Student: How does a binder cover a surface where greasy side chains lie among charged ones and exposed backbone groups? That is the problem on this M15C peptidase from Desulfonema, and the binder is a nanobody.

The target sequence: MKKKYLIIIIWLVCIVSQNHGFGFQAAGSFEHPVIDSSLTWNQALIKKSGLAAPDDIVKDQVLLTVLYYSFDDKIHQGQIIIHKELAADIKMIFALALKEKFPFQSVIPVSQFDWDDNKSMKANNTSGFNYRNAAGSKSLSQHAFGRAVDINPFLNPYIKNNISLPLGSQYKPGKPGTLSHNSPLVKAFLNLGWIWGGNWKTIKDYQHFQKPRAK

The starting nanobody: QVKLEESGGGSVQAGGSLRLSCAASGHSIIGSSVGWFRQVPGKEREGVARILVLVSLKWYADSVRDRFTISQDNAKNTVYLQMNSLKLEDTAIYYCTLMTVFYDVPEGQLRVWGQGTQVTVSS

Tutor: It has to bury nonpolar surface without leaving polar groups stranded. All structures and binding effects here come from computation, not measurement. Numbering is sequential along each chain, not an antibody scheme, and each mutant is compared with the template, the best design so far.

Student: What does F102H do in the binder's CDR3?

Tutor: The predicted effect is strongly negative. Phe102 packs against the target's Val66, Lys91, Phe94 and Ala95, whereas the histidine mutant has no reliable pose. A smaller, polar ring probably suits this largely nonpolar patch poorly.

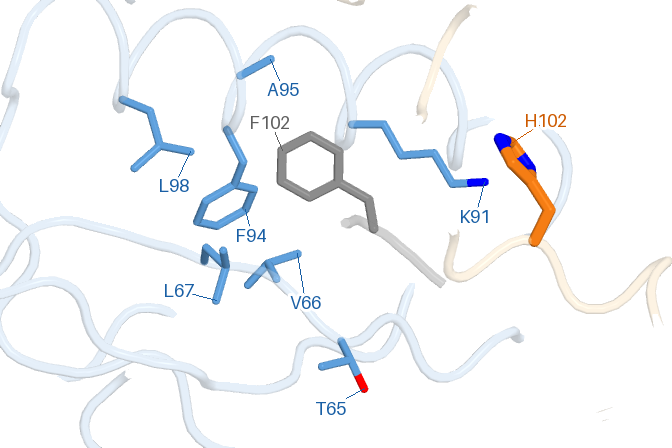
F102H overlaid on the template's pose near target Val66, Phe94 and Ala95, with the old side chain gray, the new one orange and target residues blue. Only one of the repeated predictions is pictured each time, with dashes for its possible hydrogen bonds; the text counts only contacts that most of the models share.

Student: And R50N with L57R, both in CDR2?

Tutor: Predicted affinity falls sharply. In the template, Arg50 lies against the target's Phe30 and forms a salt bridge with Glu31, while Leu57 touches the target's Leu98 and Lys99. The mutant cannot be placed with confidence. Losing a charge pair or putting arginine beside a lysine could each hurt, but their effects cannot be separated.

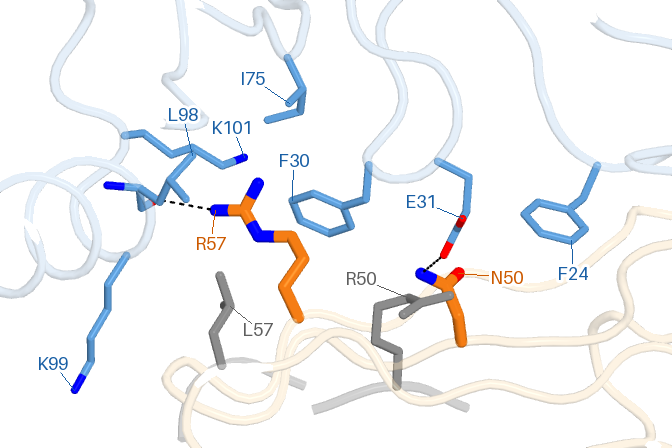
R50N and L57R, with target Phe30, Glu31, Leu98 and Lys99.

Student: How about L52W, also in CDR2?

Tutor: It is predicted to be very damaging. Leu52 rests on Ala95 in a target helix, and no dependable pose emerges with tryptophan. The large indole may simply not fit.

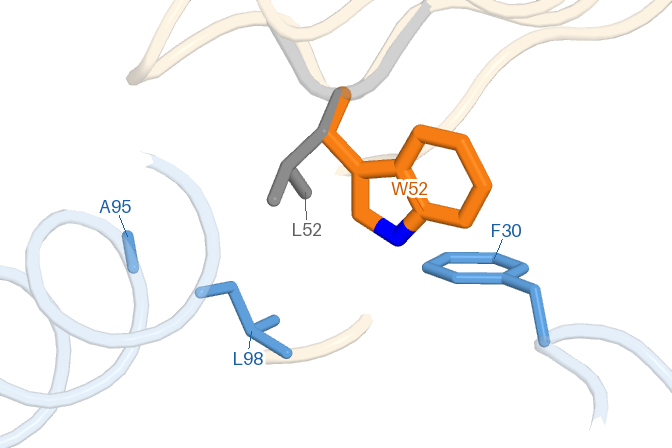
L52W overlaid on the template's pose, with target Phe30, Ala95 and Leu98.

Student: What about D104E in CDR3?

Tutor: The predicted effect is positive, and this becomes the template. Asp104 only grazes the target, but Glu104 packs against its strand residues Val62 and Leu64. The binder's Phe102 also gains contact with the target's Leu98. The extra methylene probably supplies reach and nonpolar surface while keeping the charge.

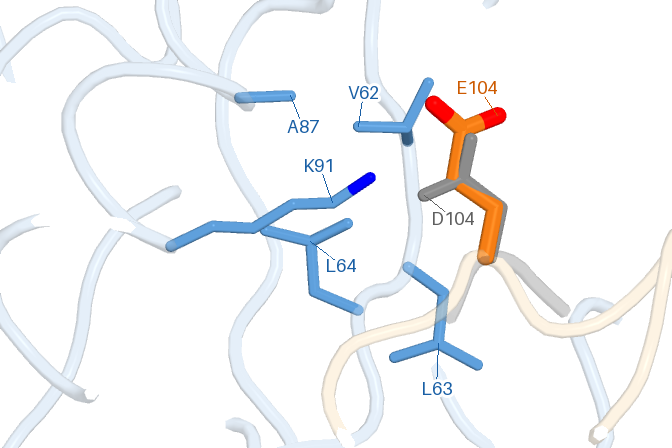
D104E beside target Val62, Leu64 and Lys91.

Student: Suppose K58P in CDR2 comes with the reversal E104D.

Tutor: That mutant scores below the template in the predictions. Neither lysine nor proline at 58 holds a steady contact. Asp104 forms a salt bridge with the target's Lys91, but the packing on Val62 and Leu64 is gone. Given the previous mutant, I infer that the packing is worth more than the charge pair.

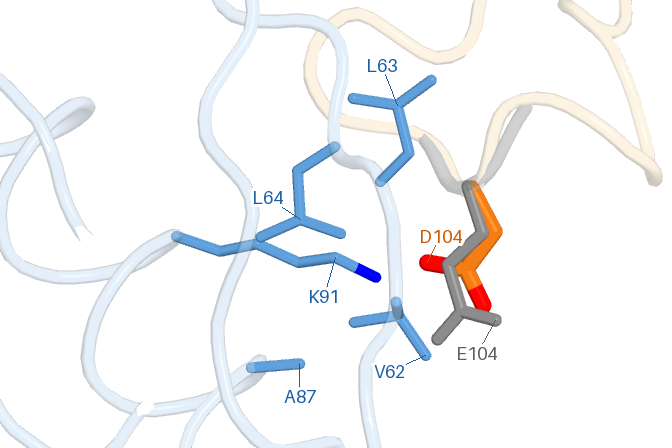
E104D beside target Val62, Leu64 and Lys91.

Student: And K58P paired with P106E in CDR3?

Tutor: Predicted affinity rises, and both substitutions enter the template. Position 58 still has no lasting contact, but Glu106 lies against the target's Trp41, where proline made no steady contact. A longer, flexible side chain may reach that ring more easily, though neither substitution is tested alone.

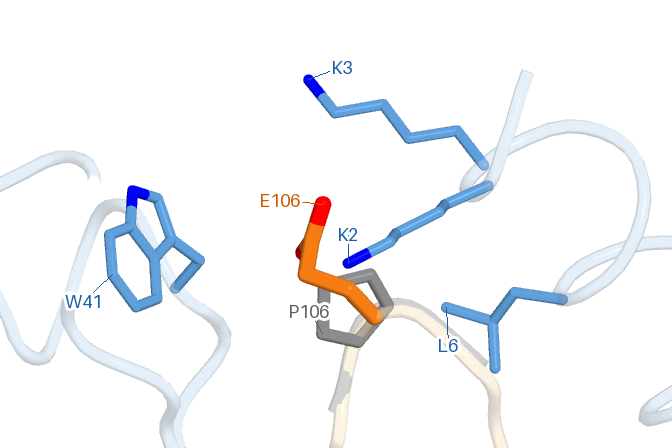
P106E near target Trp41, with the old binder overlaid on the new pose.

Student: What happens with L52F and E104W together?

Tutor: The predicted effect is heavily negative. Leu52's contact with the target's Ala95 and Glu104's with Val62 and Leu64 give way to an uncertain pose. Crowding at 52 would agree with the tryptophan result, but either new ring could be responsible.

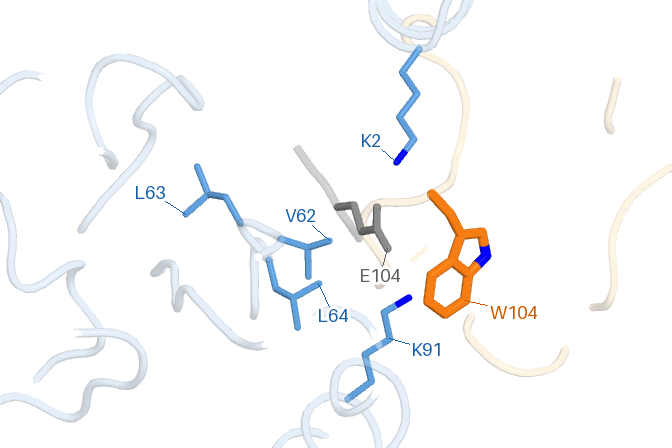
E104W overlaid on the template's pose, with target Val62, Leu64 and Lys91.

Student: How does S33Q in CDR1 fare with the reversal E106P?

Tutor: The pair is predicted to be damaging. Gln33 touches the target's Phe30, as serine does, but Pro106 gives up Trp41. The binder's Met99 also loses the target's Phe30, and Phe102 loses Leu67. Glutamine might crowd its neighbors, or the reversal might account for the decline.

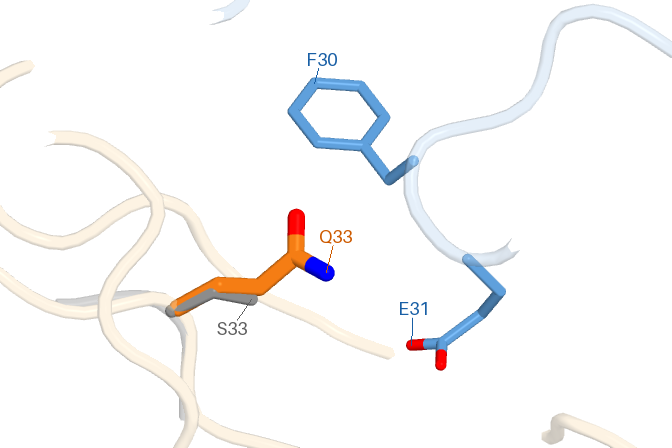
S33Q beside target Phe30 and Glu31.

Student: And S33K with F102L?

Tutor: Predicted affinity drops steeply, and no trustworthy pose remains. Ser33 sits against the target's Phe30, while Phe102 by now touches Val66, Leu67, Lys91, Phe94, Ala95 and Leu98. Leucine may underfill that space, or lysine may be awkward against Phe30. The pair leaves both explanations open.

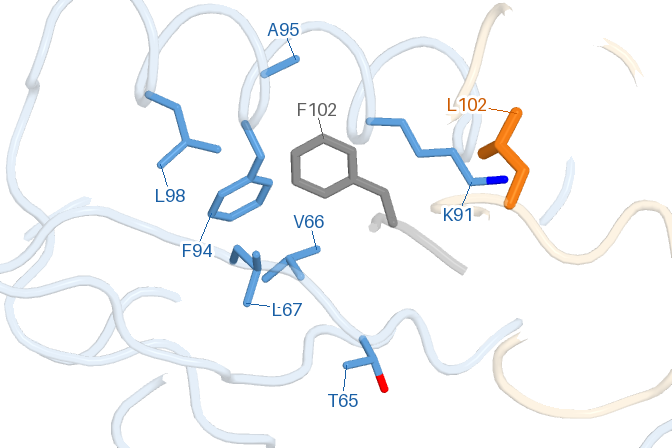
F102L overlaid on the template's pose, with target Val66, Leu67, Phe94 and Leu98.

Student: What about E106Y and G108L in CDR3?

Tutor: This mutant scores far below the template in the predictions. Tyr106 keeps the contact with the target's Trp41, and Leu108 reaches Lys3 and Lys4, where glycine had no steady partner. However, the pose shifts, and the binder's Phe102 loses the target's Leu67 and Leu98. New contacts at the edge seem to come at the expense of central packing.

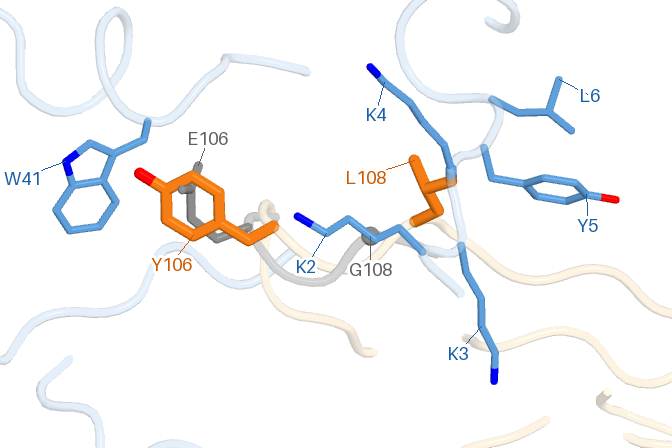
E106Y and G108L, with target Lys3, Lys4 and Trp41.

Student: What does L52I do?

Tutor: It is predicted to be tolerated, with no clear gain, so Leu52 stays. Isoleucine touches the target's Phe30 in place of Ala95. Alongside the aromatic mutants, this suggests that a medium aliphatic side chain suits the space.

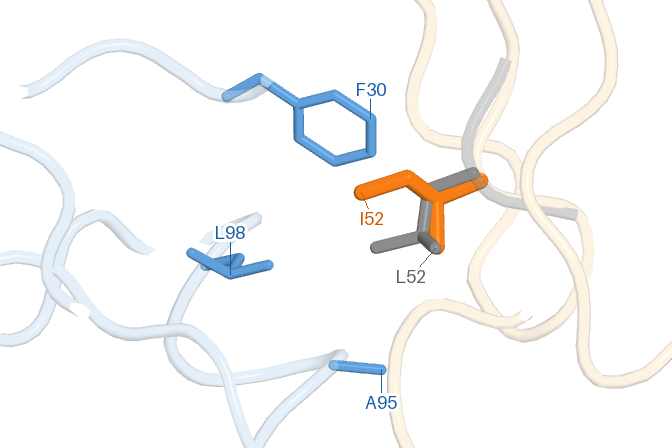
L52I with target Phe30, Ala95 and Leu98.

Student: And R50L with Y103V in CDR3?

Tutor: Predicted affinity holds about level, and the template is kept. Arg50 in this template just packs on the target's Phe30, whereas Leu50 also touches Phe24 and Glu31. Val103 loses tyrosine's packing on the target's Thr65 but keeps the backbone hydrogen bond.

The pose also moves. The binder's Phe37 and Gly47 pick up the target's Gln25, and Trp59 reaches Phe30, while its Met99 and Val101 lose Phe30 and Leu67, respectively. Gains and losses may roughly cancel.

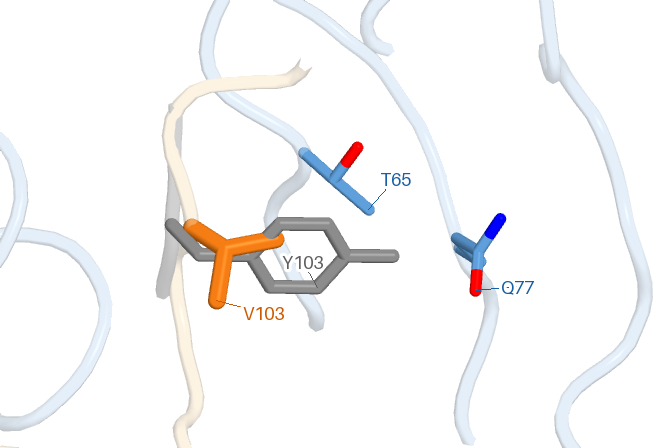
Y103V with target Thr65 and Gln77.

Student: How about E107T in CDR3?

Tutor: The predicted effect is neutral, and it is not carried forward. Neither side chain has a steady target contact, which probably explains why removing the charge matters little.

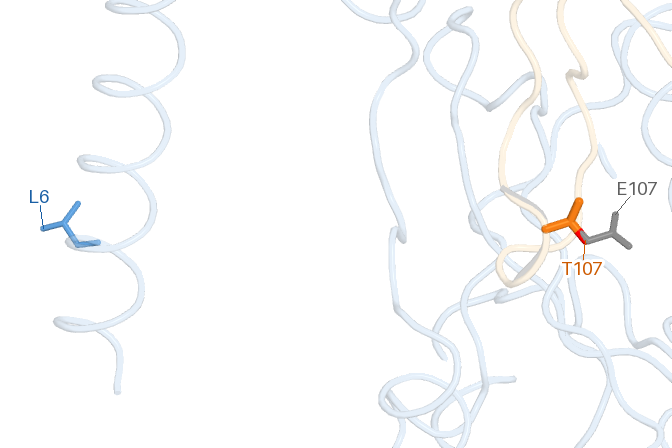
E107T with target Leu6.

Student: And Y103K alone?

Tutor: It is predicted to be severely damaging. Lys103 keeps the backbone hydrogen bond to the target's Thr65 and adds another hydrogen bond to it, but tyrosine's packing is lost, as is the contact between binder Glu106 and target Trp41. The valine mutant also lacks that packing, so the cost may lie in bringing a positive charge here. The contacts alone do not explain so large a fall.

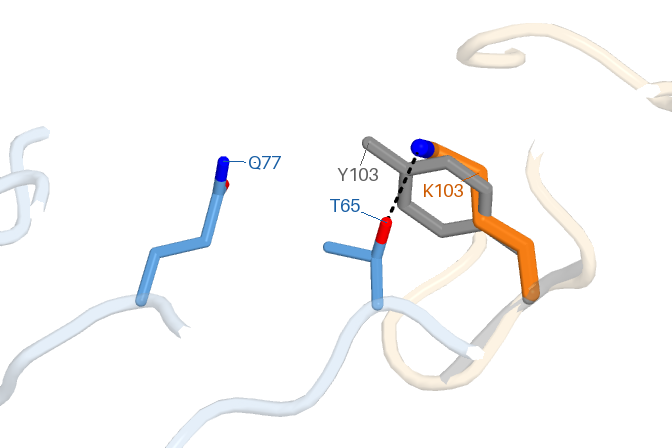
Y103K with target Thr65 and Gln77.

Student: What about E107W?

Tutor: Predicted affinity is essentially unchanged, so Glu107 remains. Tryptophan, like glutamate, finds no steady partner. The binder's Glu106 loses the target's Trp41 without an evident penalty, which cautions against giving that contact much weight.

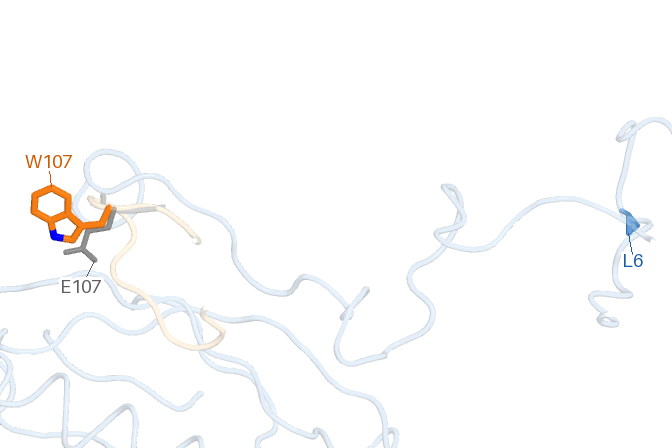
E107W with target Leu6.

Student: Which design comes out best overall?

Tutor: The one carrying K58P, D104E and P106E. It scores far above the start in the predictions, and its interface is modelled with confidence.

Its sequence: QVKLEESGGGSVQAGGSLRLSCAASGHSIIGSSVGWFRQVPGKEREGVARILVLVSLPWYADSVRDRFTISQDNAKNTVYLQMNSLKLEDTAIYYCTLMTVFYEVEEGQLRVWGQGTQVTVSS

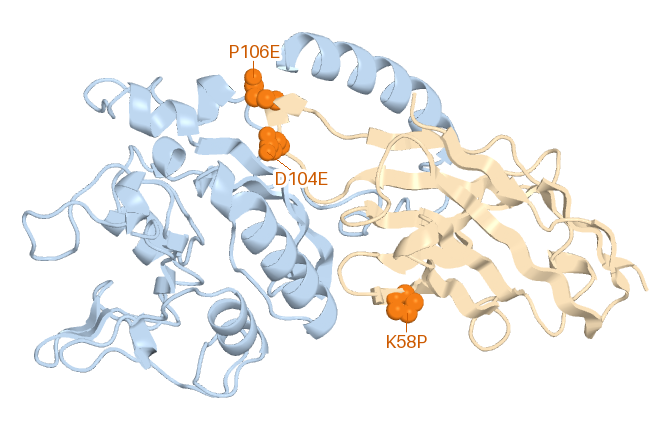
The final complex, with the target pale blue, the binder pale orange and the side chains that differ from the start as orange spheres.

Student: So what does this target want from a binder?

Tutor: The predictions favor close nonpolar packing alongside backbone pairing. Binder Phe102 fills the patch between the target's Val66 and Leu67 and the helix bearing Phe94, Ala95 and Leu98. CDR2's aliphatic side chains cover that helix, with leucine or isoleucine preferred at 52. Binder Ser33, Arg50, Met99 and Val101 surround the target's Phe30, and Arg111 pairs with its Glu31.

Along the target strand, binder positions 103 and 105 make backbone hydrogen bonds to Thr65 and Leu63. The predictions favor an uncharged residue at 103 and glutamate over aspartate at 104, to reach Val62 and Leu64. Glu106 with Pro58 is favored too, though the reason is less certain, and 107 appears permissive. They argue against histidine at 102, bulky rings at 52, lysine at 103, and added bulk around 106 and 108 that draws Phe102 away from its partners.